# A minibinder for Bacteroidota thioredoxin

The target is thioredoxin from Bacteroidota.

Target sequence: MKQKMSILFVVFLLFVSCTKTESTEQVAQKNDVAKVTVYYFHGKQRCPTCVSIQQVAQSAVDTYFANNEDVRFVEVDFSVKKNDALAEKYEVAFSSLIIATADAYSDITDQAFALATSNPEQLKTIINQEVTKYLNQ

Starting binder: SRIDEFFERFRREMREFVRRMPEISPKFRRKYEEEGLGEFFERAMRRLEKRYERLKNEKSDEELMDMFQLFAHHFIFAALN

Modelled complex:
């Protein structure tokens, strides 16, 4: 329902946290070096959930894709100017978890925020599934 | 559409927040004046607008609302900390 958006409305938005099932977005693109890159984009200031997502995503890559040269994990600070082009490519408006190939990508940010602290093993499973999907293409 | 109207209001309220906060918070004022927080906000908002236009016919209203909430959460956290 509509309400006047003010400091109170903005604070209200901070308190709503939802568990999400799956929401995978795929957009064609090019230019990756490894076959599959797991990008974690973050800002200069990092909330505890943002730190947890990075830890879980790094762990998933290290656990499921150890020694696999076709998969890499890349951390990106999208608040710095040199990373603007990369952030624009994936339309990064906030901290985002992106799984990308030369031709496509999945944005699993919603699932990352829903699961990183509450069910990190499920987030790792989703990352494993998405990366494996792209590896088998 | 109703979600379009909500997004227009969301953008207006977020911009108003950015305009008012330097008057209220010395930490926000410093980030605004010295760290380019205003320019960062406008780049992030432009990207949110692009995402919205691409996704609004593919995502449920709930998913779109979650996206707005993520945007607000990240920016307000950065502004206040």
């Amino acid at each position: 329902m509509k309400q006047k958006m003010s400091i109170l409305f903005v604070v209200f938005l901070l308190f709503v946290s939802c568990t999400k099932t799956e929401s995978t977005e795929q957009v064609a693109q090019k230019n990756d070096v490894a076959k599959v890159t797991v990008y974690y984009f973050h800002g200069k200031q990092r909330c505890p959930t943002c730190v947890s997502i990075q830890q879980v995503a790094q762990s998933a890559v290290d656990t499921y894709f150890a020694n696999n040269e076709d998969v890499r994990f890349v951390e990106v600070d999208f608040s710095v100017k040199k990373n603007d082009a990369l952030a624009e490519k994936y339309e990064v408006a906030f901290s985002s978890l992106i799984i990308a190939t030369a031709d496509a990508y999945s944005d699993i940010t919603d699932q990352a925020f829903a699961l990183a602290t509450s069910n990190p093993e499920q987030l790792k499973t989703i990352i494993n599934q998405e990366v494996t999907k792209y590896l088998n293409q | 559409s109703r979600i379009d109207e909500f997004f227009e209001r969301f953008r207006r309220e977020m911009r108003e927040f950015v305009r008012r906060m330097p008057e209220i918070s010395p930490k926000f004022r410093r980030k605004y004046e010295e760290e380019g927080l205003g320019e960062f906000f406008e780049r992030a908002m432009r990207r949110l607008e692009k995402r919205y236009e691409r996704l609004k016919n593919e995502k449920s209203d709930e998913e779109l609302m979650d996206m707005f909430q993520l945007f607000a959460h990240h920016f307000i956290f950065a502004a206040l900390n």

All structures and binding effects here are computed rather than measured, so they may be mistaken.

1. The first variant carries F77Y, and it is predicted to bind more tightly than the starting design. On binder helix 4, the phenylalanine lies against target Q45, R46 and C47, and the tyrosine keeps the last two. A few contacts elsewhere disappear and the new hydroxyl has no evident partner, so the contacts leave the gain unexplained. This variant becomes the baseline.

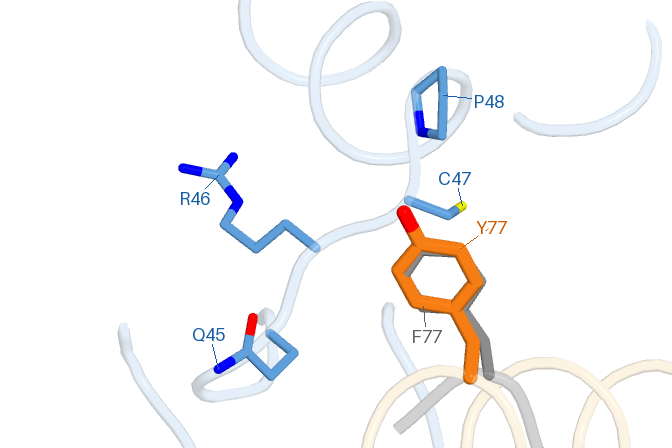
F77Y, with the old side chain in gray, the new one in orange and target Q45, R46, C47 and P48 in blue. Each close-up shows one of several predicted models, with close polar atoms joined by dashes; the text follows the consensus of the predictions, so the two can differ.

2. Given E35M, predicted binding stays about level. This helix 2 position trades a salt bridge with target K44 for packing against target Q45, while binder R46 gains a salt bridge with target E88. The changes may roughly cancel, and the baseline keeps E35.

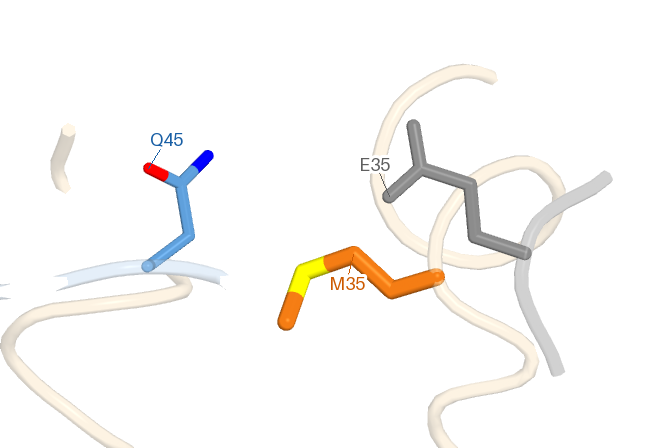
E35M beside target Q45, with the old binder laid onto the new pose.

3. The R47L variant has far lower predicted affinity than the baseline. From helix 3, the arginine forms salt bridges with target D84 and E88, hydrogen-bonds to the V92 backbone and lies along A87, E91, V92 and A93. Leucine touches only target E88 and A93. The pose shifts, and binder A44 and L48 lose target A93, suggesting that the arginine helps seat the helix. R47 stays.

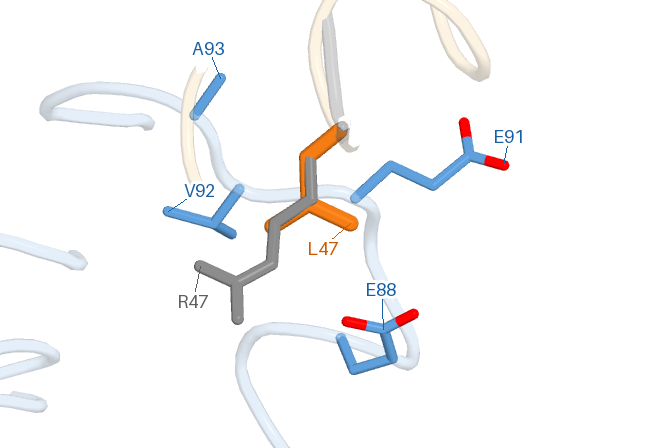
R47L near target E88, E91, V92 and A93, with the old binder laid onto the new pose.

4. Here A44L and L70R together raise predicted binding. On helix 3, the larger L44 keeps target A93 and also reaches F78. On helix 4, R70 retains the leucine's contacts with target F94 and F113 and adds a salt bridge with D110, as suits a long side chain with a charged tip. Either substitution could account for the gain, and both enter the baseline.

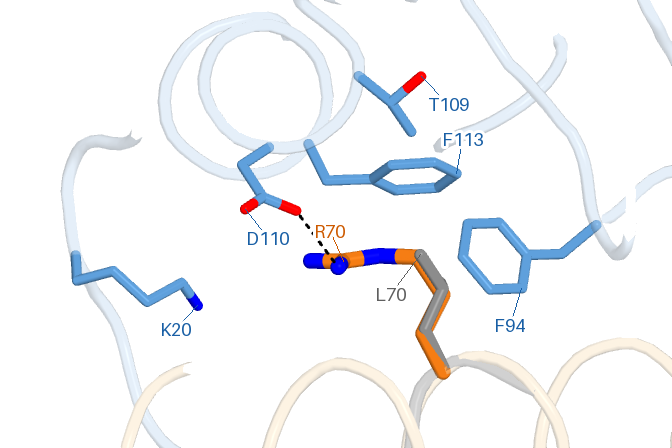
L70R among target K20, F94, T109, D110 and F113.

5. Binding after the reversion Y77F is predicted to be on par with the baseline. The ring still meets target Q45 and C47 but loses R46, and binder N81 picks up target Q45. The hydroxyl seems to matter little in this setting, despite the result of variant 1. Y77 is retained.

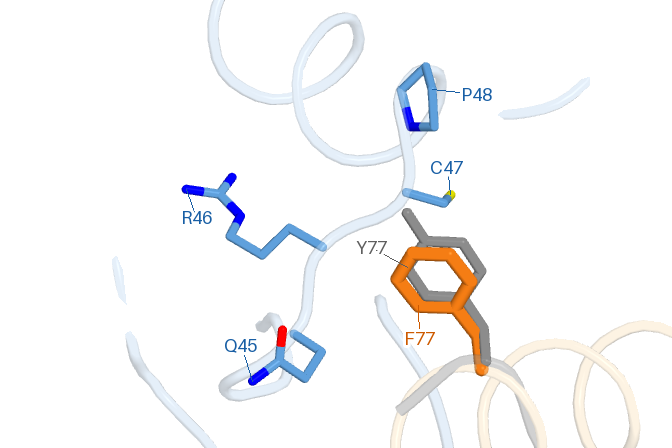
Y77F beside target Q45, R46, C47 and P48.

6. With E13A and R47L, the modelled interaction is badly undermined. Position 13, on binder helix 1, has no stable target contact before or after. L47 rests against target E88, E91, V92 and A93 but cannot make the arginine's salt bridges or hydrogen bonds. Since R47L alone was very costly in variant 3, it is the likelier cause. Neither substitution is kept.

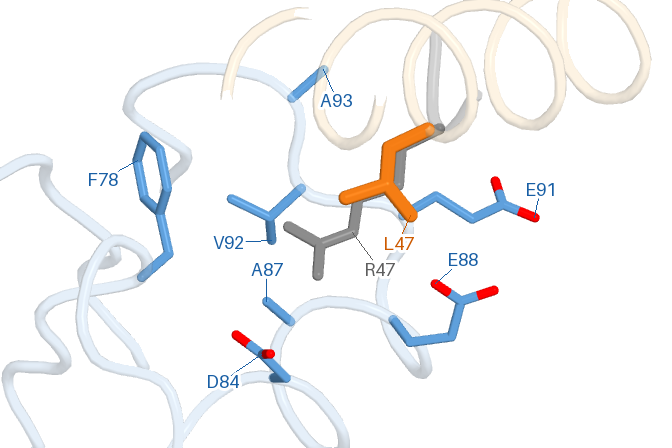
R47L among target D84, E88, E91, V92 and A93.

7. Next come H74D and A78N, and the resulting binder is predicted to be tighter than the baseline. Both sit on helix 4. The histidine lay against target F94 and F113, whereas aspartate keeps F94 and hydrogen-bonds to both the backbone and side chain of S95. Where alanine simply touched target Q45, asparagine hydrogen-bonds to the backbones of K44 and Q45. These new bonds plausibly explain the gain, and the pair joins the baseline.

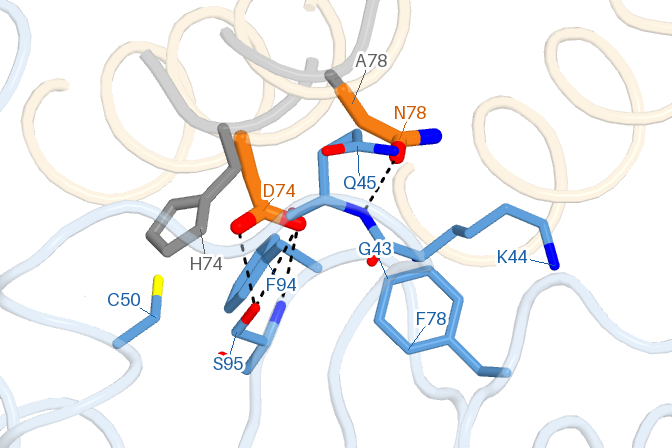
H74D and A78N near target K44, Q45, F94 and S95.

8. Predicted binding, given D74R, drops sharply. Arginine reaches target F94 and F113 but gives up both hydrogen bonds to S95, and binder Y77 and N81 lose target Q45. The site appears to prefer a hydrogen-bond acceptor to a bulky, positively charged donor. D74 stays.

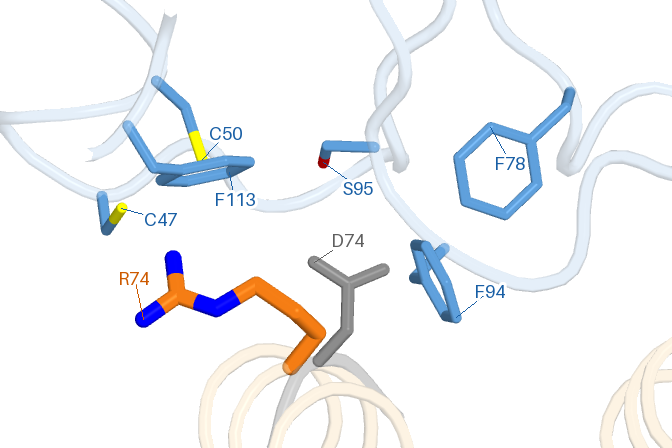
D74R among target C47, C50, F78, F94, S95 and F113.

9. The variant with R47Y and F71Y shows greatly decreased predicted affinity. In the baseline, binder R47 pairs with target D84 and E88, while binder F71, on helix 4, covers target A93 and F94. The binder now adopts a different pose in which neither tyrosine holds a lasting contact. The two effects cannot be separated, and both substitutions are discarded.

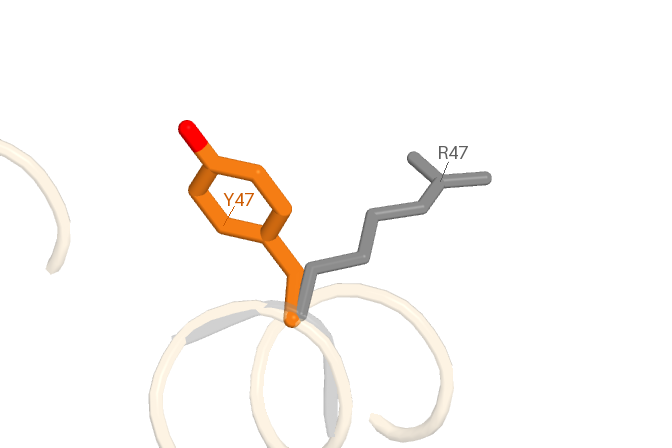
R47Y, with the old binder laid onto the new pose and no target residue close enough to draw.

10. Here D74E keeps predicted binding about steady. Although the pose shifts, glutamate preserves the packing against target F94 and S95 and both hydrogen bonds to S95. This suggests that the carboxylate matters more than the exact length of the side chain. The baseline keeps D74.

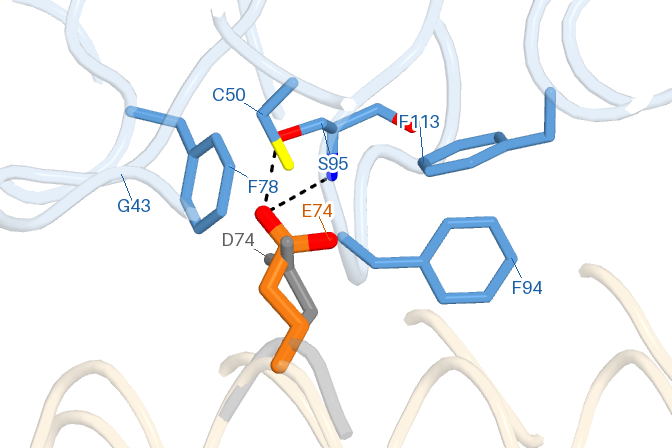
D74E among target G43, C50, F78, F94, S95 and F113.

11. After Y77F, now in a binder carrying D74 and N78, computed binding is again comparable to the baseline. Both rings lie against target Q45, R46 and C47, which points to the ring as the useful part of the side chain. Y77 remains.

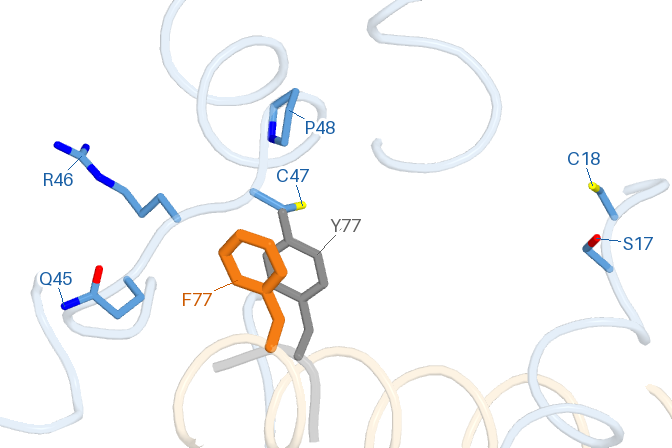
Y77F near target S17, C18, Q45, R46, C47 and P48.

12. With K59Q, the predicted interaction is essentially undisturbed. The lysine, in the loop before binder helix 4, forms a salt bridge with target D110, whereas glutamine finds no regular partner. That bridge may be dispensable because binder R70 also pairs with target D110. The baseline is unchanged.

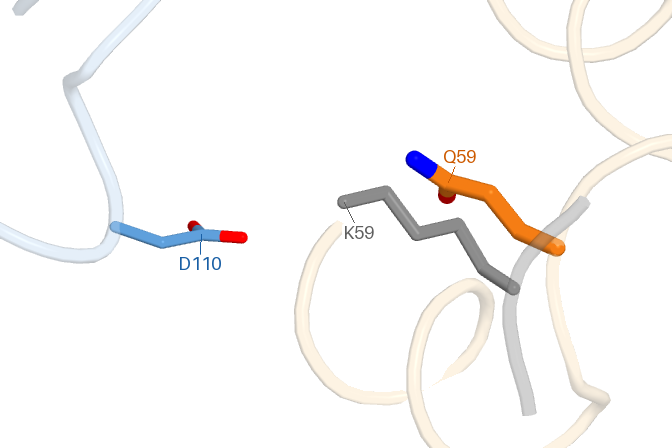
K59Q beside target D110.

13. This variant combines R47E and N78E, and it is predicted to be a far looser binder than the baseline. E47 loses the arginine's salt bridges and puts a negative charge near target E88, which also loses its bridge to binder K50. E78 preserves the hydrogen bonds to the backbones of target K44 and Q45. Charge repulsion at position 47 is therefore the likelier culprit, though neither substitution is tested alone. Both are dropped.

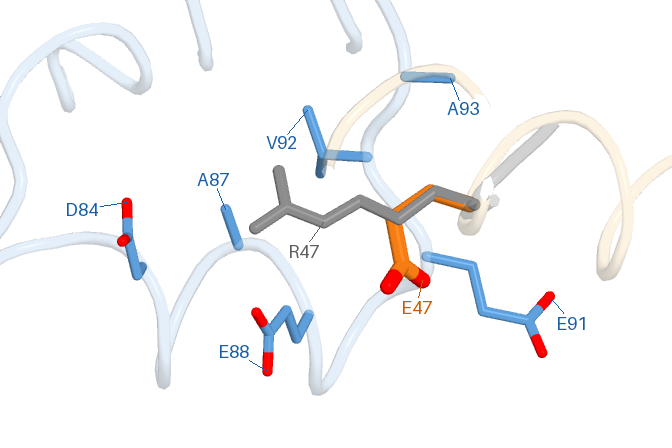
R47E among target D84, A87, E88, E91, V92 and A93.

14. Here R9Q and R51F lower predicted binding substantially. On helix 1, R9 rested against target M5, while glutamine only grazes target K2. On helix 3, R51 made a salt bridge with target D107 and a hydrogen bond to the E91 backbone; phenylalanine keeps only the contact with target F94, and the pose shifts. Losing those polar links may be the main cost, but R9Q could contribute. Neither is carried forward.

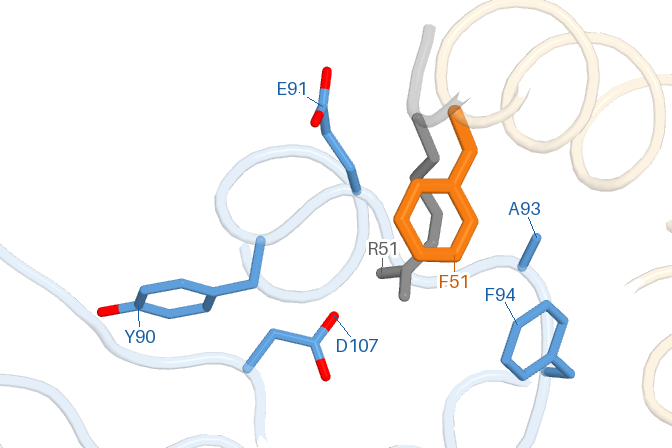
R51F near target Y90, E91, A93, F94 and D107.

15. Binding after L48A and D74M is predicted to be far worse than that of the baseline. L48, on helix 3, only brushed target A93 and F94, so alanine gives up little direct contact. M74 meets target F78 and F94 but lacks the hydrogen bonds to S95. That echoes variant 8, although shrinking L48 might also loosen the binder's own packing. The baseline stands.

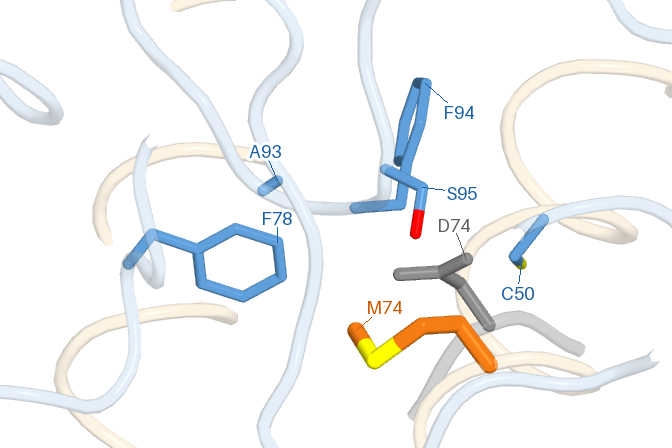
D74M among target C50, F78, A93, F94 and S95.

16. With R43H and A72G, the modelled interaction is weakened. On helix 3, R43 formed a salt bridge with target D84, which the shorter, mostly neutral histidine hardly reaches. Binder position 72 has no persistent target contact either way, but glycine could destabilize helix 4. Either effect may matter, and neither substitution is kept.

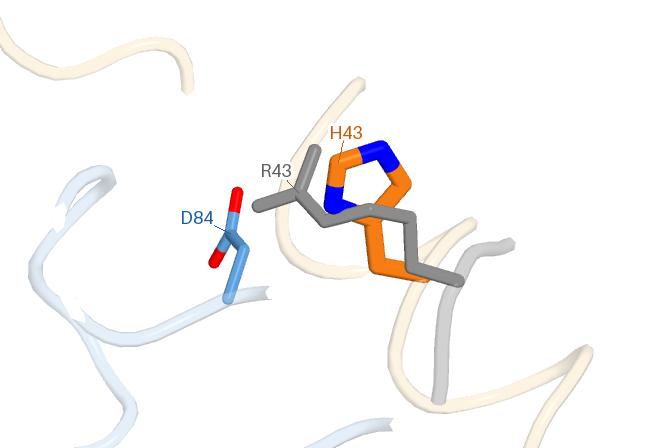
R43H beside target D84.

17. The R47V variant roughly matches the baseline in predicted affinity. Valine keeps contact with target E91, V92 and A93 while losing the arginine's polar bonds. The pose shifts, and binder R43 gains a salt bridge with target E88 and a hydrogen bond to the target F78 backbone. These two gains, not seen with leucine, may compensate, so arginine at 47 is apparently replaceable in some settings. The baseline retains R47.

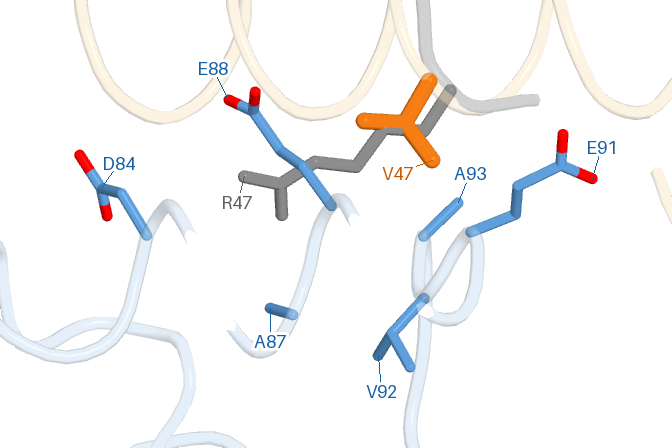
R47V among target D84, A87, E88, E91, V92 and A93.

The best design overall is variant 7, which carries A44L, L70R, H74D, F77Y and A78N and is predicted to bind far better than the starting binder.

Final binder: SRIDEFFERFRREMREFVRRMPEISPKFRRKYEEEGLGEFFERLMRRLEKRYERLKNEKSDEELMDMFQRFAHDFIYNALN

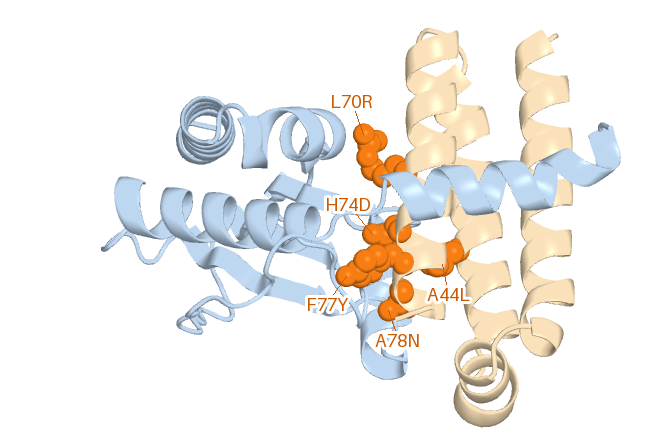
The final complex, with the target in pale blue, the binder in pale orange and side chains that differ from the start as orange spheres.

On binder helix 3, the predictions favor positive side chains facing target D84, E88, E91 and D107, especially arginines at 43, 47 and 51. Valine is tolerated at 47, but leucine is very costly, as are the pairs containing tyrosine or glutamate there. Nearby, hydrophobic binder residues F40, L44, M67 and F71 cover target F78, A93 and F94. Binder R70, favored together with L44, combines packing on aromatic rings with a salt bridge to target D110.

Further along helix 4, the predictions favor a carboxylate at 74 to accept hydrogen bonds from target S95, either phenylalanine or tyrosine at 77, and, alongside D74, an asparagine at 78 that bonds to the backbone of target K44 and Q45. The salt bridges from binder positions 35 and 59 look optional. The changes to avoid are those that put negative charge beside target E88, give up the hydrogen bonds to target S95, or remove the polar contacts of those helix 3 arginines without replacing them.